# Minibinder variants against ATP synthase subunit delta

The target was ATP synthase subunit delta from Streptococcus.

Target sequence: MDKKTQAVTEIYAKSLVEVALERDSVPIIYDEVRAILSVLDDQQVQDFLASKAIDLSAKSEVVRLFQESCSNYMKQFLEIILQNERQQLLYLIMKEVLKELSLKTHIFDIEVTTAVALSDDQKERLTALVEKKFALTKRNLIEKIDDEIIGGFIIKANNKVIDTSIRSQLQELKMNLK

Starting binder sequence: MSELEKSFEEFFERMAKFIKKTKSAALISTIVKFFGYFTRYYAGDNPEEVKFADELYERLVKVKKKQIKENEEEENN

Predicted starting complex, target first:
């Protein structure tokens, strides 16, 4: 990504982050950014928005679809993107907003995958360990049950992963014996 | 099956999986609308691809309805 594109991306992202902080709306904006990114993380969607062969009006329709499910502040922000014809940067902007919000607040979701459900005491102890180890504050603990991990756990927070699953340990051993 | 149709199926699976994790009815509906617009855009004027896209769209609508109903039942219980 060139320096001009990065600078523009950072300007838009900073604007939304400042609104979220000033209006005490970080949880809402964080969730909306994550929701938009869950669609935009798809490579075909990224290619659609980046393509010079696709009309600006088609890209605008996509952005307006996201507006329908968003809070007033996010609706207004997306309208600014539309008015300034920055639809091709939407993915980069949303990624930067998520990064900036997490860095400024130190608040992250913790996702844990286990073979069996955790008790409330186990969840509390896990949260405290992750918060200390990753130097973050938990927003939500997202529990996933996946019996295919055989045993152990997978923890994801702040783009960091702790994976102690037996499946992953066996896969790592297999790779090291190459 | 064409490369485009394989791509549409893969996209369908990713969107369906996301819908099943989503509590917001508004976001679920937006995902379905987005899917319909995106696949029809790439299907263009090819009647075979349009038919394929429409069939996947209808399947995703069923996923939406089921998930919204399940989310409502969880809130009421």
């Amino acid at each position: 990504m060139d320096k001009k594109t990065q600078a523009v991306t950072e300007i838009y992202a900073k604007s939304l982050v400042e609104v979220a902080l000033e209006r005490d709306s970080v949880p809402i904006i964080y969730d909306e950014v994550r929701a938009i990114l869950s669609v935009l993380d798809d490579q075909q969607v990224q290619d659609f928005l980046a393509s010079k062969a696709i009309d600006l009006s088609a890209k605008s329709e996509v952005v307006r679809l996201f507006q329908e499910s968003c809070s007033n502040y996010m609706k207004q922000f997306l309208e600014i993107i539309l008015q300034n014809e920055r639809q091709q940067l939407l993915y980069l902007i949303m990624k930067e907003v998520l990064k900036e919000l997490s860095l400024k607040t130190h608040i992250f979701d913790i996702e844990v995958t286990t073979a069996v459900a955790l008790s409330d005491d186990q969840k509390e102890r896990l949260t405290a360990l992750v918060e200390k180890k990753f130097a973050l504050t938990k927003r939500n603990l997202i529990e996933k049950i996946d019996d295919e991990i055989i045993g152990g756990f997978i923890i994801k927070a702040n783009n960091k992963v702790i994976d102690t699953s037996i499946r992953s340990q066996l896969q790592e051993l297999k790779m090291n014996l190459k | 099956m064409s490369e485009l149709e394989k791509s549409f199926e893969e996209f369908f699976e990713r969107m369906a999986k996301f819908i099943k994790k989503t509590k917001s009815a508004a976001l679920i509906s937006t995902i379905v609308k987005f899917f319909g617009y995106f696949t029809r855009y790439y299907a263009g004027d090819n009647p075979e691809e349009v038919k394929f896209a429409d069939e996947l769209y209808e399947r995703l609508v069923k996923v939406k309805k089921k998930q919204i109903k399940e989310n409502e039942e969880e809130e009421n219980n």

All structures and binding effects described here were computed, not measured.

## The surface around target V45 and F48

The first variant made the change F38->I in helix 2 of the binder, where the phenylalanine had rested against target Q44, V45 and F48. Versus the starting design, it was predicted to bind far better, and it became the baseline, the design on which further changes were made and judged.

I38 kept V45 and F48 but no longer touched Q44. Elsewhere, binder F11 reached target Q44, binder M15 reached target D42, and binder F34 reached target F66. Binder S7 lost its hydrogen bond to Q44, while binder A26 and T30 parted from target S69 and L65, respectively. Such widespread shifts suggested that removing the bulky ring let both helices settle differently on the target.

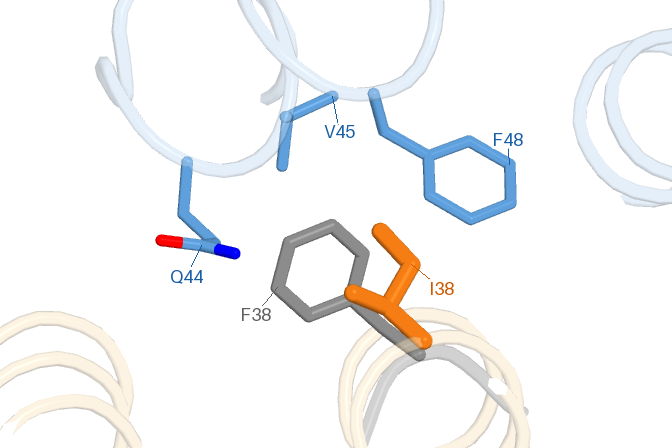
F38->I beside target Q44, V45 and F48, with the old side chain in gray, the new one in orange and target residues in blue. Throughout, dashed lines are the polar contacts of just the one model drawn; the description keeps to bonds found in a majority of the models.

The next change, I38->L, replaced the binder isoleucine that now touched target V45 and F48. Swapped into the baseline, it was predicted to impair binding, and I38 stayed. Leucine met the same target residues, so the contacts alone did not explain the loss. The two side chains match in size but branch at different atoms, and isoleucine's shape may have fitted this hydrophobic patch more closely.

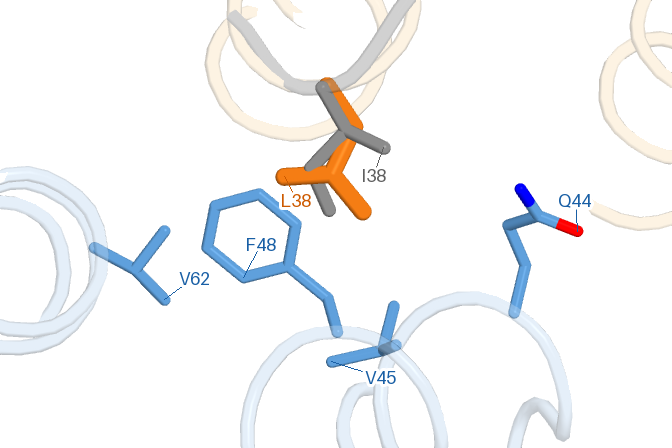
I38->L with target Q44, V45, F48 and V62.

In binder helix 1, F11->I replaced a ring that lay against target D42, Q44 and V45. With this change, the binder was expected to grip the target far worse, and the variant was set aside. Its placement on the target was too uncertain for new contacts to be described. Possibly the compact isoleucine could not cover the surface that the flat ring had spanned.

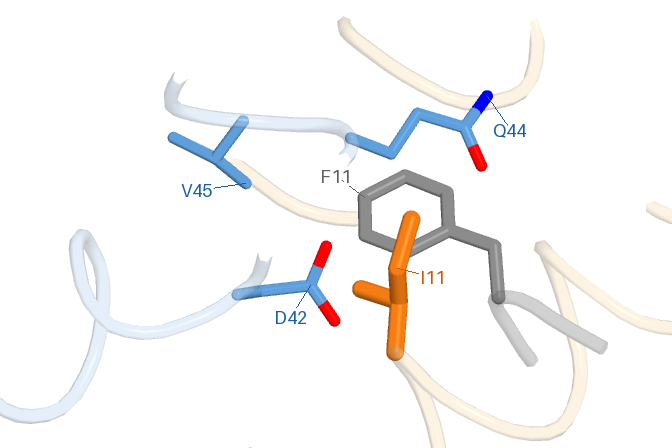
F11->I with target D42, Q44 and V45.

F11->T put a small polar side chain in place of the same ring, over target D42, Q44 and V45. The prediction was that it would render the binder far less potent at binding than the baseline, so F11 was retained.

T11 touched D42 and hydrogen-bonded to Q44 but did not reach V45. Binder S7 regained its bond to Q44, and binder T30 returned to target L65. However, binder M15, Y37 and I38 lost their respective contacts with target D42, F48 and V45. The added hydrogen bonds apparently could not replace the lost packing, perhaps because polar groups must give up bonds to water in order to form them.

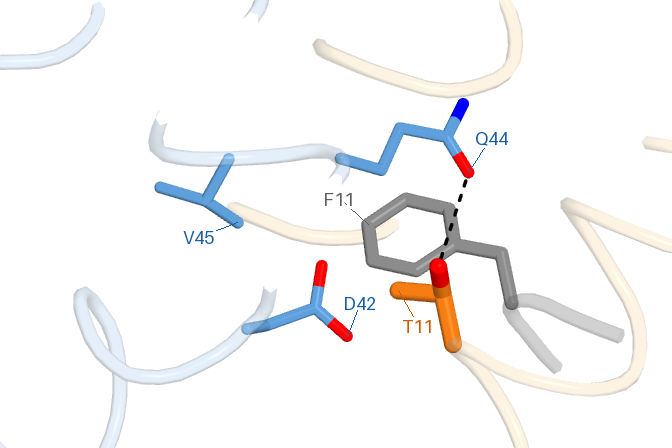
F11->T with target D42, Q44 and V45.

Back in binder helix 2, Y37->I replaced a tyrosine that stretched across target F48, A58, E61 and V62. This variant was predicted to leave the binder less able to bind, and it was dropped. I37 held on to E61 and V62 and added target L65, but gave up F48 and A58. Binder Y41 also gained a hydrogen bond to the backbone of target D55. The likely cost was reach, since the long aromatic side chain had bridged two target helices.

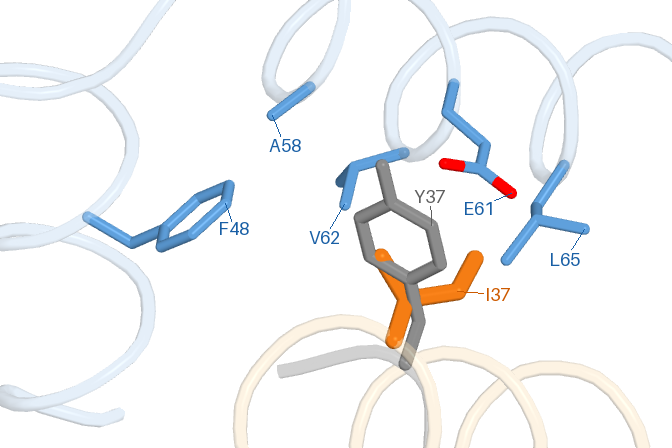
Y37->I with target F48, A58, E61, V62 and L65.

I38->V trimmed one carbon from the binder side chain lying on target V45 and F48. Following this change, the complex was computed to be less stable, and the baseline stood. V38 touched only F48. Valine branches close to the backbone as isoleucine does, but it seemed too short to reach V45. Taken with the phenylalanine and leucine results, this suggested that both size and shape mattered at position 38.

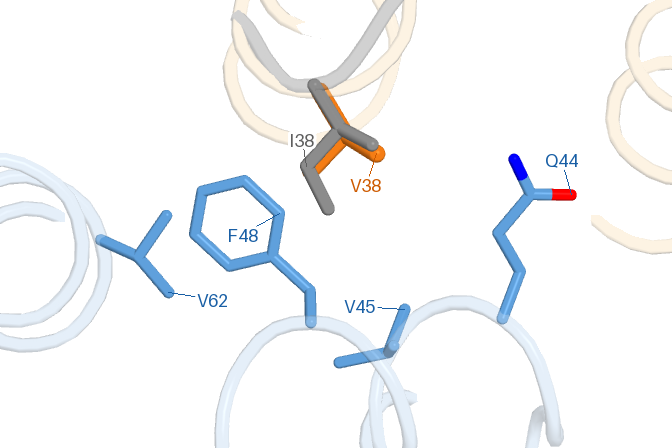
I38->V with target Q44, V45, F48 and V62.

## The ends of the interface, near target S38 and I54

F18->L altered a residue in binder helix 1 that leaned on target S38 and V39. Compared with the baseline, the variant was predicted to bind far better, and L18 was carried forward alongside I38. Leucine touched the same target residues and nothing shifted elsewhere, so the contacts did not account for the large gain. One possibility was that a smaller aliphatic side chain sat more comfortably against the target helix than a rigid ring.

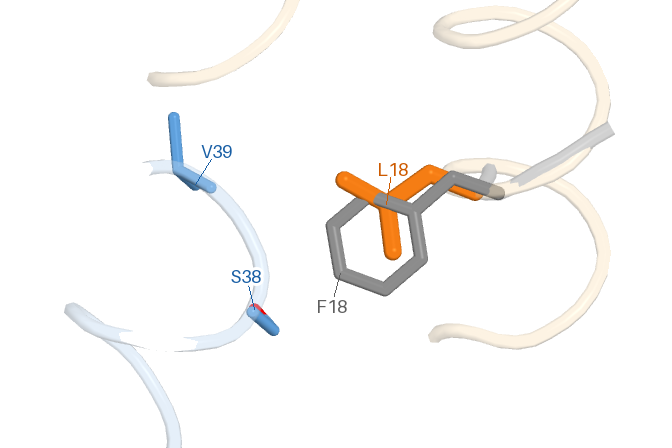
F18->L with target S38 and V39.

At the opposite end of the interface, Y41->M replaced a tyrosine in binder helix 2 that covered target F48, I54 and A58. Introduced into the new baseline, the change weakened modelled binding and was not kept. M41 retained only F48, and the neighboring binder Y42 lost I54 as well. Binder S7 gained a hydrogen bond to target Q44, and binder I31 met target V39. A slender, flexible methionine probably could not supply the broad face that held this end against the target loop around I54.

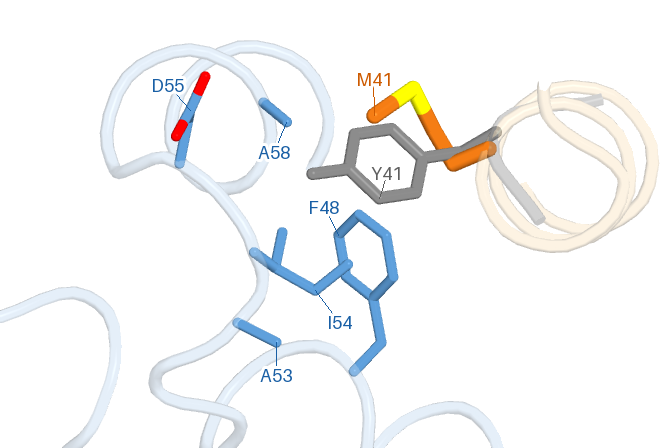
Y41->M with target F48, A53, I54, D55 and A58.

Near the beginning of binder helix 2, L27->I changed a leucine whose partner was target A35. With it, the binder was predicted to hold the target less tightly, so L27 remained. I27 still touched A35, leaving no obvious explanation in the contacts. Branching next to the backbone may have suited this spot less well, either in its packing or in its effect on the helix.

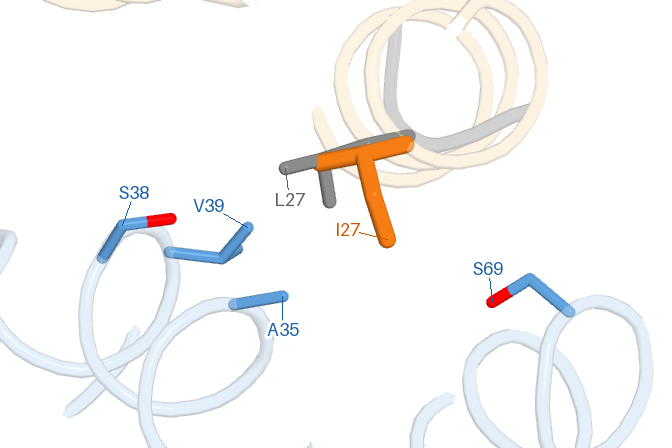
L27->I with target A35, S38, V39 and S69.

## The patch around target L65 and F66

One variant combined T30->I and F34->I, a turn apart on binder helix 2. T30 had touched target F66, while F34 had spread over target V39, V45, V62, L65 and F66. The pair was expected to leave the binder better able to bind, and both changes entered the baseline.

I30 lay against target L65, F66 and E68. I34 kept V62, L65 and F66 but released V39 and V45, and binder I31 came into contact with V39. A larger, nonpolar residue at 30 and a smaller one at 34 may together have made a more even hydrophobic face. Neither was tried alone, so the gain could not be assigned to either.

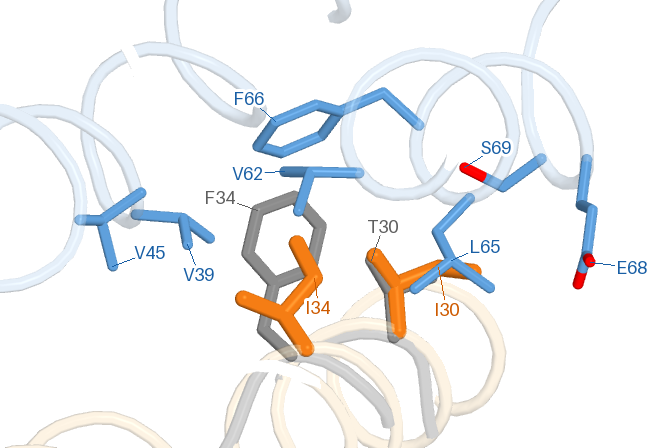
T30->I and F34->I with target V39, V45, V62, L65, F66, E68 and S69.

L27->M placed an unbranched side chain where the binder leucine met target A35. After this change, the modelled complex was about equally stable, and the baseline kept L27. M27 retained A35 and extended to target F66, while binder I30 picked up target S69. The extra contacts brought no evident benefit, perhaps because holding a flexible methionine in place offset the added packing.

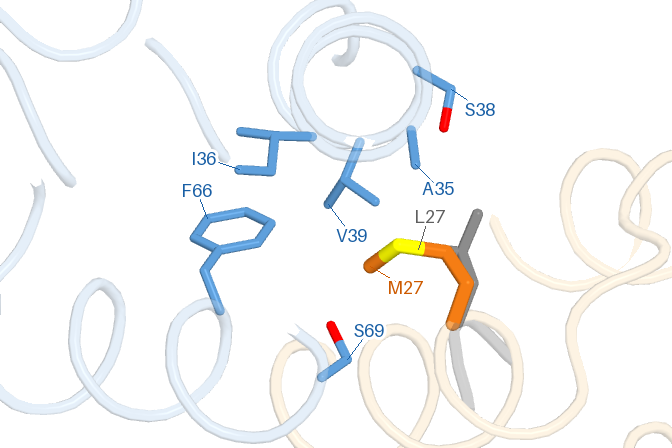
L27->M with target A35, I36, S38, V39, F66 and S69.

## The rim of the interface and binder helix 1

Y41->F removed the hydroxyl from the binder tyrosine. In the current baseline, that residue rested on target F48, I54 and A58 and hydrogen-bonded to the backbone of target D55. Against this baseline, the variant was predicted to bind about equally well, and Y41 was left in place. F41 lost the hydrogen bond but preserved the packing. Since methionine had fared worse here on an earlier baseline, the aromatic ring appeared to matter more than the hydroxyl.

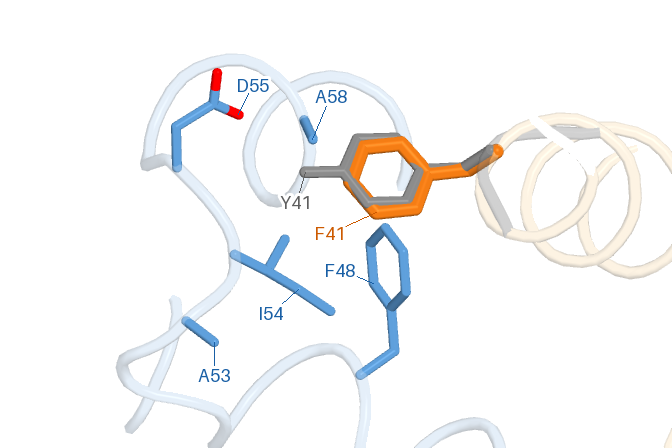
Y41->F with target F48, A53, I54, D55 and A58.

Another variant paired E9->D in binder helix 1 with L27->M in helix 2. E9 had no lasting contact with the target, and L27 touched target A35. Placed in the baseline, the changes left predicted binding essentially unaltered, and neither was adopted. D9 likewise found no steady partner, while M27 again touched target A35 and F66. Because L27->M had been neutral alone, shortening the acidic side chain at position 9 probably had little effect too.

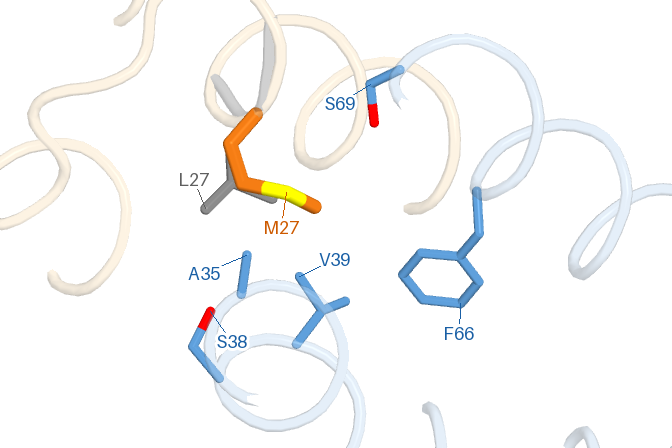
L27->M with target A35, S38, V39, F66 and S69.

F11->I was then tried on the baseline that now included L18, I30 and I34, with the binder's F11 ring still lying across target D42, Q44 and V45. With this change, the binder was predicted to grip the target worse, and F11 stayed. This time the complex could be modelled, and I11 touched only Q44. The penalty was smaller than before, possibly because the rest of the interface fitted better, but the loss of D42 and V45 again pointed to a need for the ring's breadth.

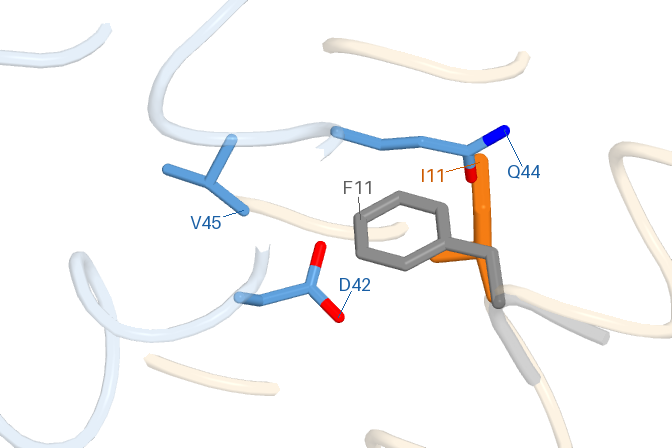
F11->I with target D42, Q44 and V45.

T22->E introduced a negative charge into the loop between the binder's helices, where the threonine made no consistent contact with the target. It was expected to leave the binder about as potent at binding as the baseline, and it was not carried forward. E22 formed no steady contact either, so the position was probably too far from the target for its charge to matter.

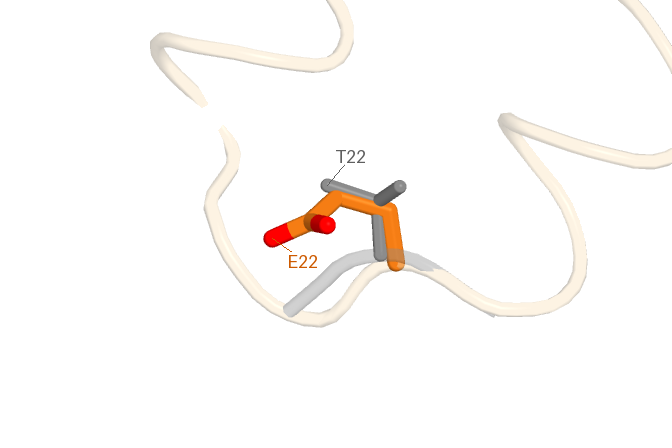
T22->E, with no target residue near enough to be drawn.

## The interface as a whole

The best design carried F18->L, T30->I, F34->I and F38->I. It was predicted to bind far better than the starting design, and its interface was modelled with confidence.

Best binder sequence: MSELEKSFEEFFERMAKLIKKTKSAALISIIVKIFGYITRYYAGDNPEEVKFADELYERLVKVKKKQIKENEEEENN

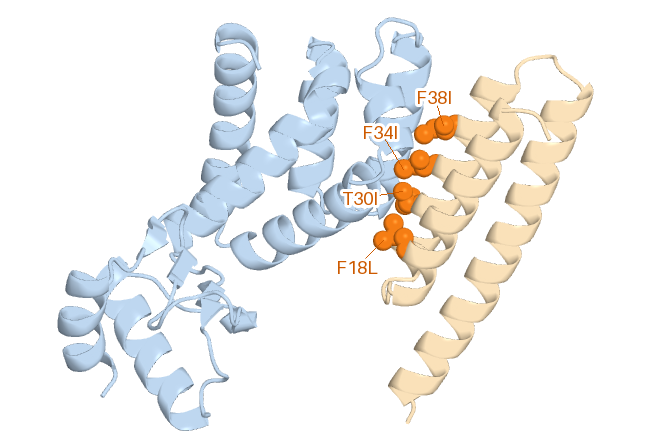
The whole final complex, with the target in pale blue, the binder in pale orange and the side chains that differ from the start as orange spheres.

The predictions favored a mostly hydrophobic binder face, with aliphatic and aromatic side chains in distinct places. Isoleucine at binder position 38, against target V45 and F48, outperformed phenylalanine, leucine and valine. Leucine was strongly preferred to phenylalanine at binder 18, over target S38 and V39. Isoleucines at binder 30 and 34 were favored as a pair around target L65 and F66. Binder 27, beside target A35, accepted leucine or methionine but did worse with isoleucine.

Aromatic rings were favored where a side chain had a wider surface to span: binder F11 across target D42, Q44 and V45; binder Y37 from target F48 to V62; and tyrosine or phenylalanine at binder 41, over target F48, I54 and A58. The modelled interface also included salt bridges from binder R14 to target D42 and from binder K33 to target E68, along with packing by binder M15, I31 and Y42, although these positions were never varied.

The predictions argued against trading the rings at binder 11, 37 and 41 for smaller side chains, and against phenylalanine at 18 or 38. They showed little response to the changes at 9 and 22, away from the target. Overall, they favored matching the size and shape of each hydrophobic side chain to its site over simply adding contacts or hydrogen bonds.